User: What surface does this minibinder cover on its target, a galactose mutarotase related enzyme from Lactobacillaceae?

Target: MATVELKNKKISAVISLLGAEIQSVTRTDDGFDYIWNDTTGKYWGRHAPVLFPIIGQINQNTYYFDGNKYGLTQHGFLRDQTFEIVSQSQDAVVLKSAANADTKAKFPFDYQVTISYQLDDSALKVEFNVENLDQKTMYYSLGLHPGFNTTGDFANYRLKFDPAVTELENQEVDPAPLLSGKTHMVKLTNGEYALNHDKLDAGLIVFSAKGLKHVQLVSAEAKHAVELNLNDFPYFAIWSPEKKNADFVCVEPFNGLPDVYGDPEQLQDKKAVNTLAAGKTDVFGTEIKFS

Starting binder: MKKYTVLIFAEERGATGRPIDGMSEVFDIEAEDDEEAKEKAIELGREVLEEARKKFPFVDRVEVIVEFPNGSVRIDLDNEEVEVESW

Computed backbone of the complex, before any changes:
Amino acid sequence: MATVELKNKKISAVISLLGAEIQSVTRTDDGFDYIWNDTTGKYWGRHAPVLFPIIGQINQNTYYFDGNKYGLTQHGFLRDQTFEIVSQSQDAVVLKSAANADTKAKFPFDYQVTISYQLDDSALKVEFNVENLDQKTMYYSLGLHPGFNTTGDFANYRLKFDPAVTELENQEVDPAPLLSGKTHMVKLTNGEYALNHDKLDAGLIVFSAKGLKHVQLVSAEAKHAVELNLNDFPYFAIWSPEKKNADFVCVEPFNGLPDVYGDPEQLQDKKAVNTLAAGKTDVFGTEIKFS
Amino acid sequence: MKKYTVLIFAEERGATGRPIDGMSEVFDIEAEDDEEAKEKAIELGREVLEEARKKFPFVDRVEVIVEFPNGSVRIDLDNEEVEVESW
């Protein structure tokens, strides 16, 4: 597997050209790796995939566009496309992947996705550039699915938010991994959302990120924490493999959502789908701070 | 010879039966009739399963959809066949 290593005084990151996927982020001072790696094959074989052109599951693995039926498995195909290096330095890389015959058979658009990774102090900046090279409007979703290692008792982990909030709007998942189409408010305890596997064993949990700037994954008993910028993402999800009691959790910024349970839909009608006019480019991103 | 579109999904499912990983493939095939198209599609599904297991060794479900002018047939290879009629 071809990879790129980025390094500065504080951290190093390994990124695979397959899917432009973050493989590891390691502290130089103590060697701690924040990114999930499954050495046993029992849990989850990905690390931090980029999701495109769908997030999560679509109804019956199919959608309609312009009178035709198309098929995509969960999270789409971009995580399995090899990216080309556009530019690289010691602490940054720009990677791109363009539509090809195989992708057009599943998603009938000419596009280019460019992903920029930049180390800055103890942070990794991630920028997505989605370009519609077609002559028709493109409808897509894009998400980041990073798995973060936990240490000590998983039940000591919690999410904290900036600005502080007293509740979060849950996008109800039922039947998992699809949305029900309903929402409800979840009250926080002291502005925090406690994690435990009992909650996550029911499937992913999806929240609106409206009004949130950052989410922080912390434990009072853990030495290290992670913070993600959510400014450009309408939603975020949390997930860990169900019934596995795994020592990791994904905190996932989403620009889009899984399908609402029902019949296969027209692509343009999917909840939270992004609309990108012919010849236009969407630019958005996150920053992941490692402490 | 008639032309058909075949959609194939290969999935790895977790402890609760929900998908955790997978891939899809699309094929255009030629066949004398709908029955031969289904037979060819099933064989393609088995080939996709074999290829998918190189990436996802625990792939345990393959689903095949054969598109006809007025509908489609959905075949679940781990159950031999599950037909979903459409018009």

Expert: It covers a target strand around Lys69 and Gly71, neighboring loops carrying Arg46, Asn61, Thr73, Arg79 and Glu242, and helical Ala105 and Lys106. Structures and outcomes here are all predictions, with no affinity measurements behind them.

User: How does a trial of the binder mutations F9Y and E63Y go?

Expert: Phe9, on the binder's first strand, rests against target Asn61, Gly71, Leu72 and Thr73, while Glu63, on the third, grazes Asn61. The pair is computed to be strongly unfavorable. No reliable binding arrangement emerges. Tyrosine's hydroxyl may fit poorly at position 9, but either mutation could be responsible.

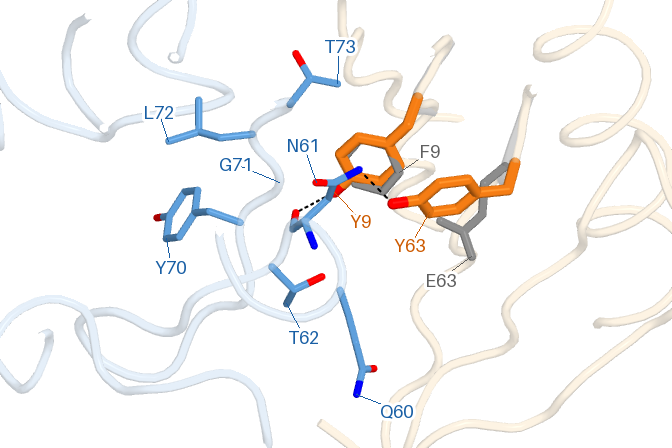
F9Y and E63Y near target Asn61, Gly71 and Thr73, with old side chains gray, new ones orange and target residues blue. Each close-up shows one of several predicted models, with close polar atoms joined by dashes; the text follows the consensus of the predictions, so the two can differ.

User: What about R18A?

Expert: Arg18, in a binder loop, touches target Ala176, hydrogen-bonds to Ala202's backbone and forms a salt bridge with Glu242. Replacing it is computed to be favorable, giving a new working design. Ala18 sits against target Pro177, binder Ala15 gains a backbone hydrogen bond to Glu242, and binder Thr16 reaches Ala176. A small residue probably lets the loop settle closer, outweighing the lost salt bridge and hydrogen bonds, including those from binder Met23 and Ser24.

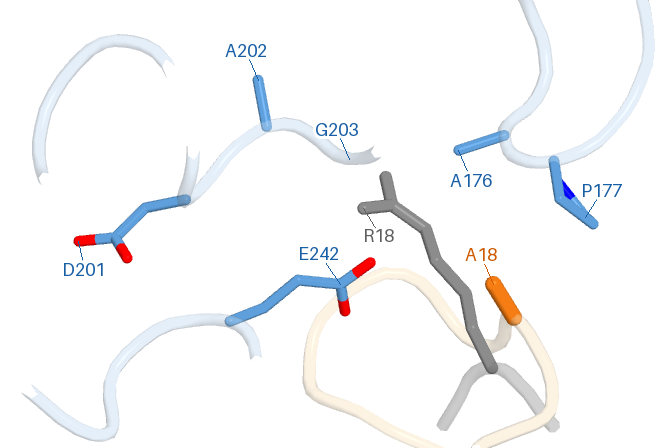
R18A beside target Ala176, Pro177 and Glu242.

User: And F9Q with P19R?

Expert: Phe9 occupies the patch by target Gly71. The binder's loop residue Pro19 touches target Gln57, Gln74 and Pro177, with a backbone hydrogen bond to Gln74. This combination is computed to be very unfavorable. The binder docks differently, with Gln9 brushing target Lys106 and Arg19 meeting Asp80, close to Lys106's like charge. Losing either ring could undo the original fit.

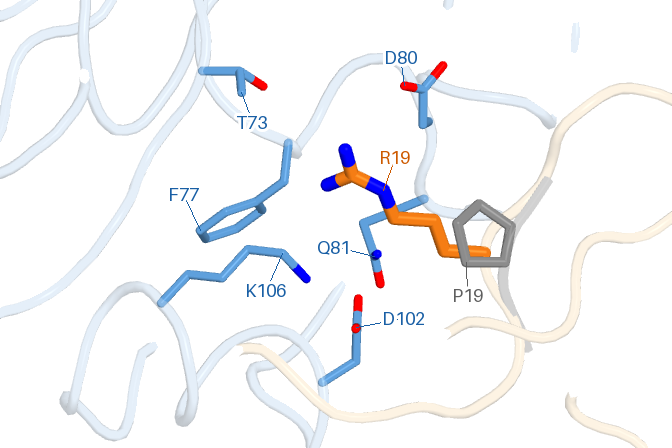
P19R near target Asp80 and Lys106, with the old binder laid onto the new pose.

User: What do G14S and D21F do?

Expert: Gly14, in a binder loop, skims target Glu242. Asp21, on the second strand, forms salt bridges with target Arg46 and Arg79. Together the mutations are computed to be highly unfavorable, and the binder's placement becomes uncertain. Phenylalanine cannot balance those arginines' charges, a plausible cause, though losing glycine's flexibility may also matter.

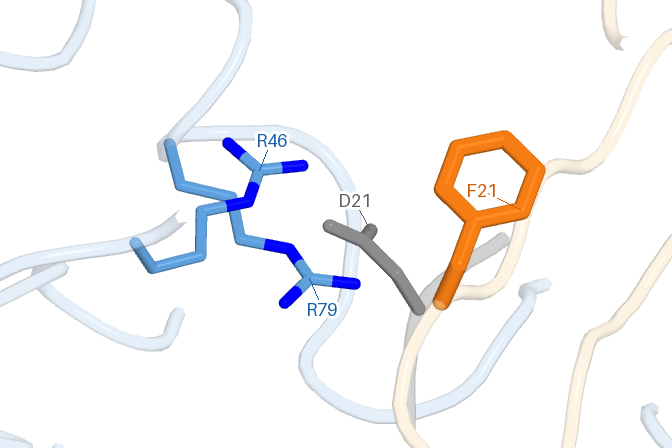
D21F by target Arg46 and Arg79, with the variant laid onto the earlier pose.

User: How does W87A fare?

Expert: Trp87, the binder's last residue, only brushes target Lys69. Its replacement is computed to be about neutral and is not kept. Ala87 makes no lasting contact, suggesting the large ring adds little to the interface.

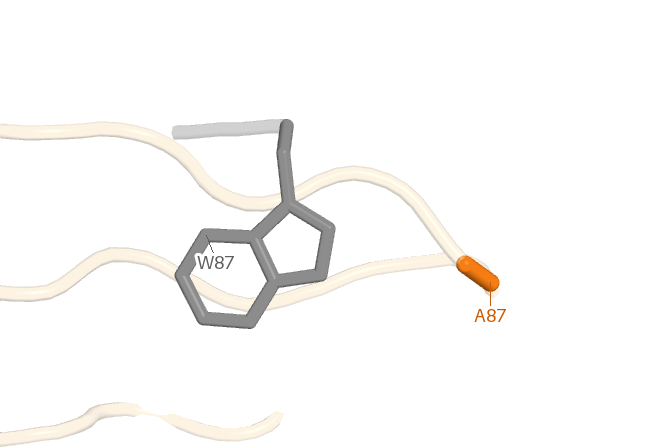
W87A, with the old binder laid onto the new pose and no target residue close enough to draw.

User: Suppose the binder gets D21I and F58L.

Expert: Asp21 pairs with the two target arginines, and Phe58, in a loop, grazes target Gly41. The result is computed to be strongly unfavorable. The binder repositions, and neither new residue holds a contact. Lost charge pairing is the likelier explanation, although F58L is not tested alone.

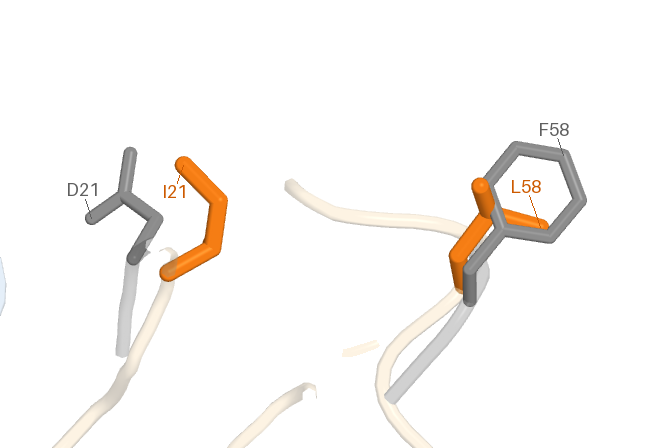
D21I and F58L, with the old binder laid onto the new pose and no target residue within drawing range.

User: And T16S with F58E?

Expert: Binder Thr16 lies against target Ala176, Ala202 and Glu242, hydrogen-bonding to Glu242 through backbone and side chain. Phe58 sits at the margin by target Gly41. The pair is computed to make little difference, so the working design stays. Ser16 loses the packing but keeps both hydrogen bonds, suggesting the hydroxyl matters more than the methyl. Glu58 has no steady partner.

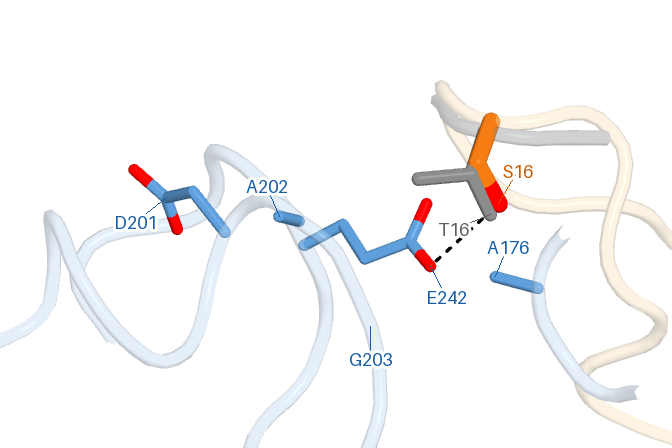
T16S beside target Ala176, Ala202 and Glu242.

User: What happens with F9H?

Expert: Binder Phe9 covers target Asn61, Gly71, Leu72 and Thr73. This single mutation is computed to be very unfavorable. His9 hydrogen-bonds to Asn61's backbone and keeps three of those neighbors, but loses Leu72. The patch apparently prefers a nonpolar ring, which also fits the trials containing tyrosine and glutamine here.

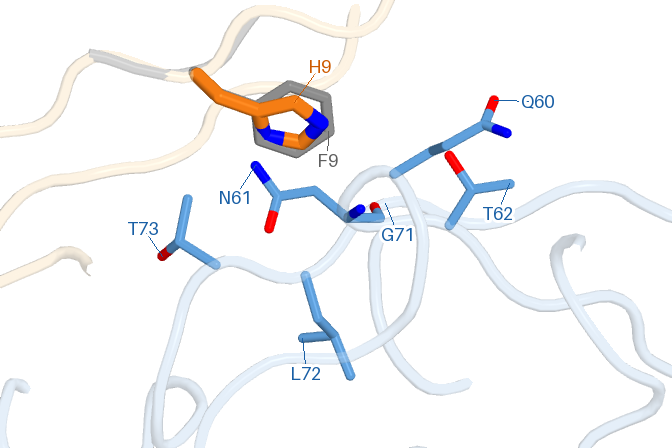
F9H against target Asn61, Gly71, Leu72 and Thr73.

User: How about E11N?

Expert: Glu11, on the binder's first strand, hydrogen-bonds to target Asn61. The swap is computed to be highly unfavorable. Asn11 bonds to target Thr73 instead, binder Glu63 takes up Asn61, and binder Arg74 loses its hydrogen bond to target Gln60. Glutamate's reach or charge may hold this network in place.

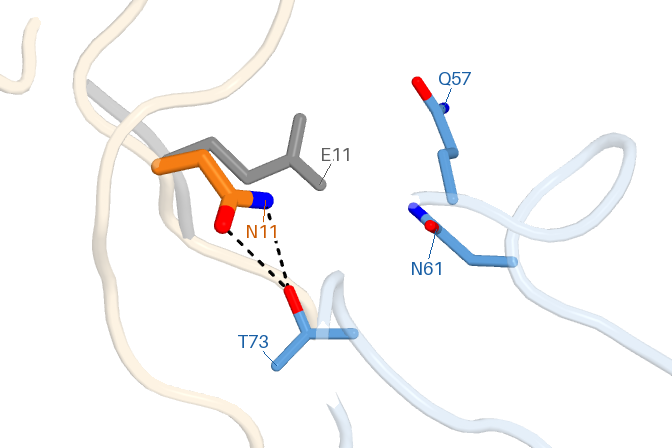
E11N among target Gln57, Asn61 and Thr73.

User: What comes of L7M with D21A?

Expert: Leu7, on the binder's first strand, lightly touches target Thr62, Tyr70 and Gly71, while Asp21 bridges Arg46 and Arg79. These mutations are computed to be strongly unfavorable, leaving no dependable docking. Again the acid is gone, which points to the salt bridges, though methionine may share the blame.

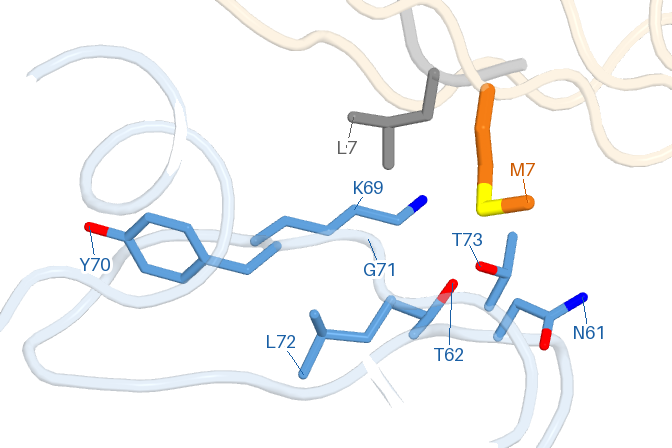
L7M near target Thr62, Tyr70 and Gly71.

User: And S24D with I65L?

Expert: Ser24, on the binder's second strand, touches target Thr73 and makes a backbone hydrogen bond to Lys106. Ile65, on the third, skims target Thr62. The pair is computed to be favorable and joins the working design. Asp24 keeps those contacts, adding a salt bridge to Lys106, hydrogen bonds to Thr73 and packing against Leu72. Leu65 merely brushes Thr62 and Lys69. An acid beside lysine is a plausible source of the gain, but its share is not isolated.

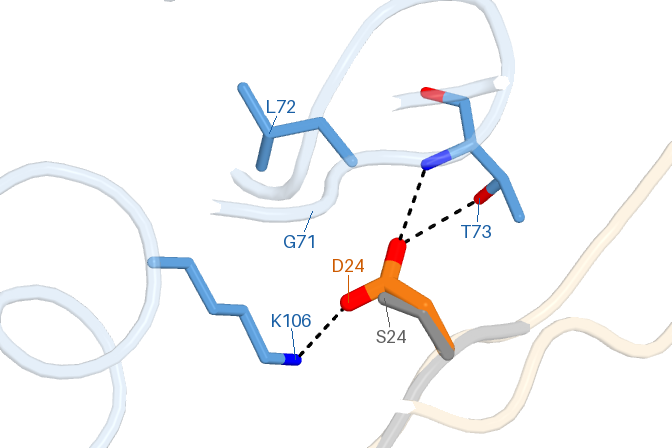
S24D with target Leu72, Thr73 and Lys106.

User: What does M23R do?

Expert: Met23, on the binder's second strand, has only slight contact with target Thr73. Arginine here is computed to be unfavorable. It grazes Thr73 just as methionine does, so the contacts do not explain the loss.

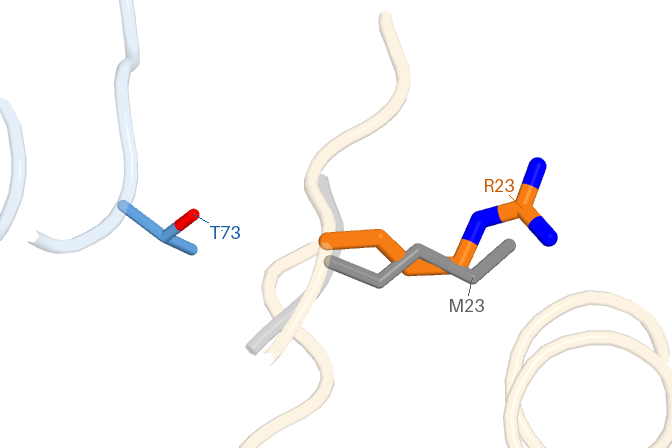
M23R next to target Thr73.

User: How do A18N and F56D fare?

Expert: Binder Ala18 nestles against target Ala176 and Pro177, while Phe56, in a loop, has no regular target partner. The combination is computed to be unfavorable. Asn18 hydrogen-bonds to target Glu242, but binder Ala15 loses its bond there, and binder Thr16 trades Ala176 and Ala202 for Lys243. As with arginine, a larger residue may displace the loop. Asp56 stays off the target but could affect the binder's fold.

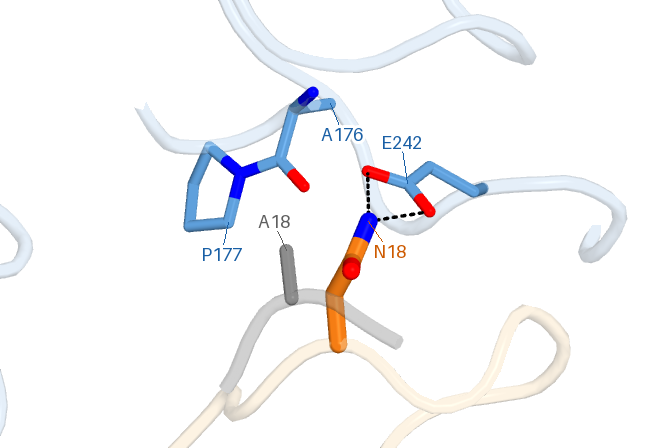
A18N near target Ala176, Pro177 and Glu242.

User: What about L7F with G22A?

Expert: Binder Leu7 skims target Thr62, Tyr70 and Gly71. Gly22, on the second strand, lightly touches target Arg46, Thr73 and Arg79. This pair is computed to be favorable and is carried forward. Phe7 lies against target Lys69, Tyr70 and Gly71, and Ala22 against Thr73, though binder Val26 loses contact with Lys106. Both probably fill loosely packed space, and either could supply the gain.

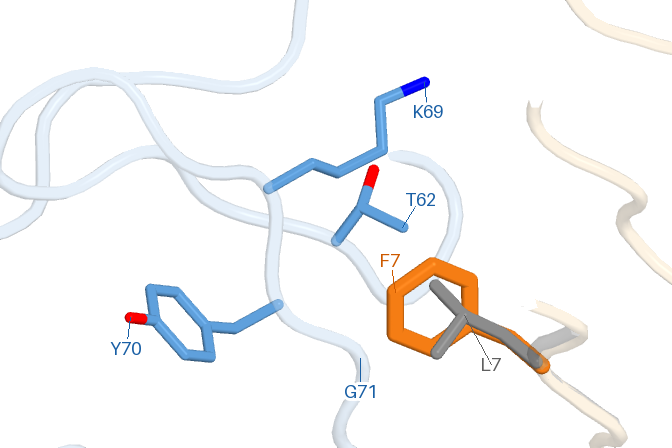
L7F along target Lys69, Tyr70 and Gly71.

User: And P57M with L65V?

Expert: The binder's loop residue Pro57 grazes target Gly41, and Leu65 brushes target Thr62 and Lys69. The outcome is computed to be very unfavorable, with no trustworthy placement. Such faint contacts hardly account for it, so the mutations may disturb the binder's own shape.

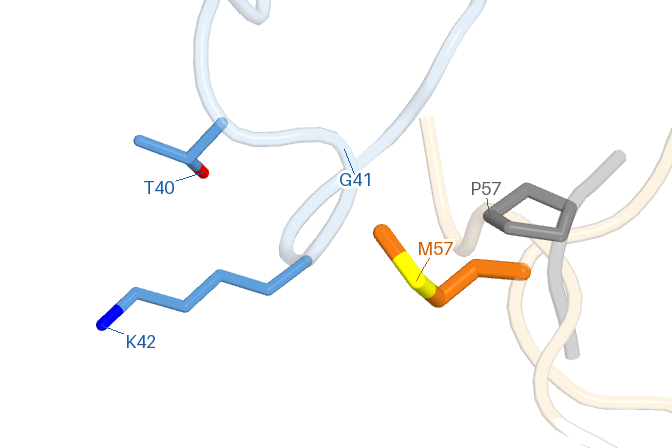
P57M near target Thr40, Gly41 and Lys42, with the variant laid onto the earlier pose.

User: Which design is best overall, and what does this target want?

Expert: The best carries L7F, R18A, G22A, S24D and I65L. It is computed to be far more favorable than the start, with a confidently modelled interface.

Final binder: MKKYTVFIFAEERGATGAPIDAMDEVFDIEAEDDEEAKEKAIELGREVLEEARKKFPFVDRVEVLVEFPNGSVRIDLDNEEVEVESW

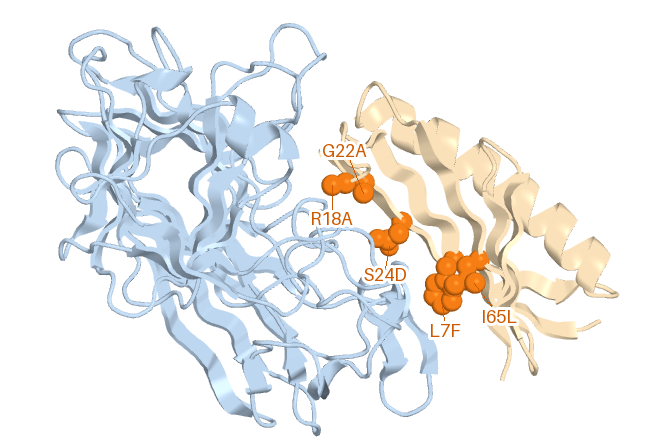
The whole final complex, with the target pale blue, the binder pale orange and changed side chains as orange spheres.

The predictions favor nonpolar rings at binder positions 7 and 9, over the target strand around Gly71. They favor acids at 11, by target Asn61, at 21, between Arg46 and Arg79, and at 24, beside Lys106. The binder's loop does best with a hydroxyl at 16 for target Glu242, alanine at 18 against Pro177, and proline at 19 by Gln74, while alanine at 22 fits against Thr73. Support for positions 7, 16, 19, 21, 22 and 24 comes only from paired mutations.

The predictions argue against polar residues at 9, asparagine at 11, removing the acid at 21, long side chains at 18 and arginine at 23. An added hydrogen bond is not enough if it costs the surrounding fit.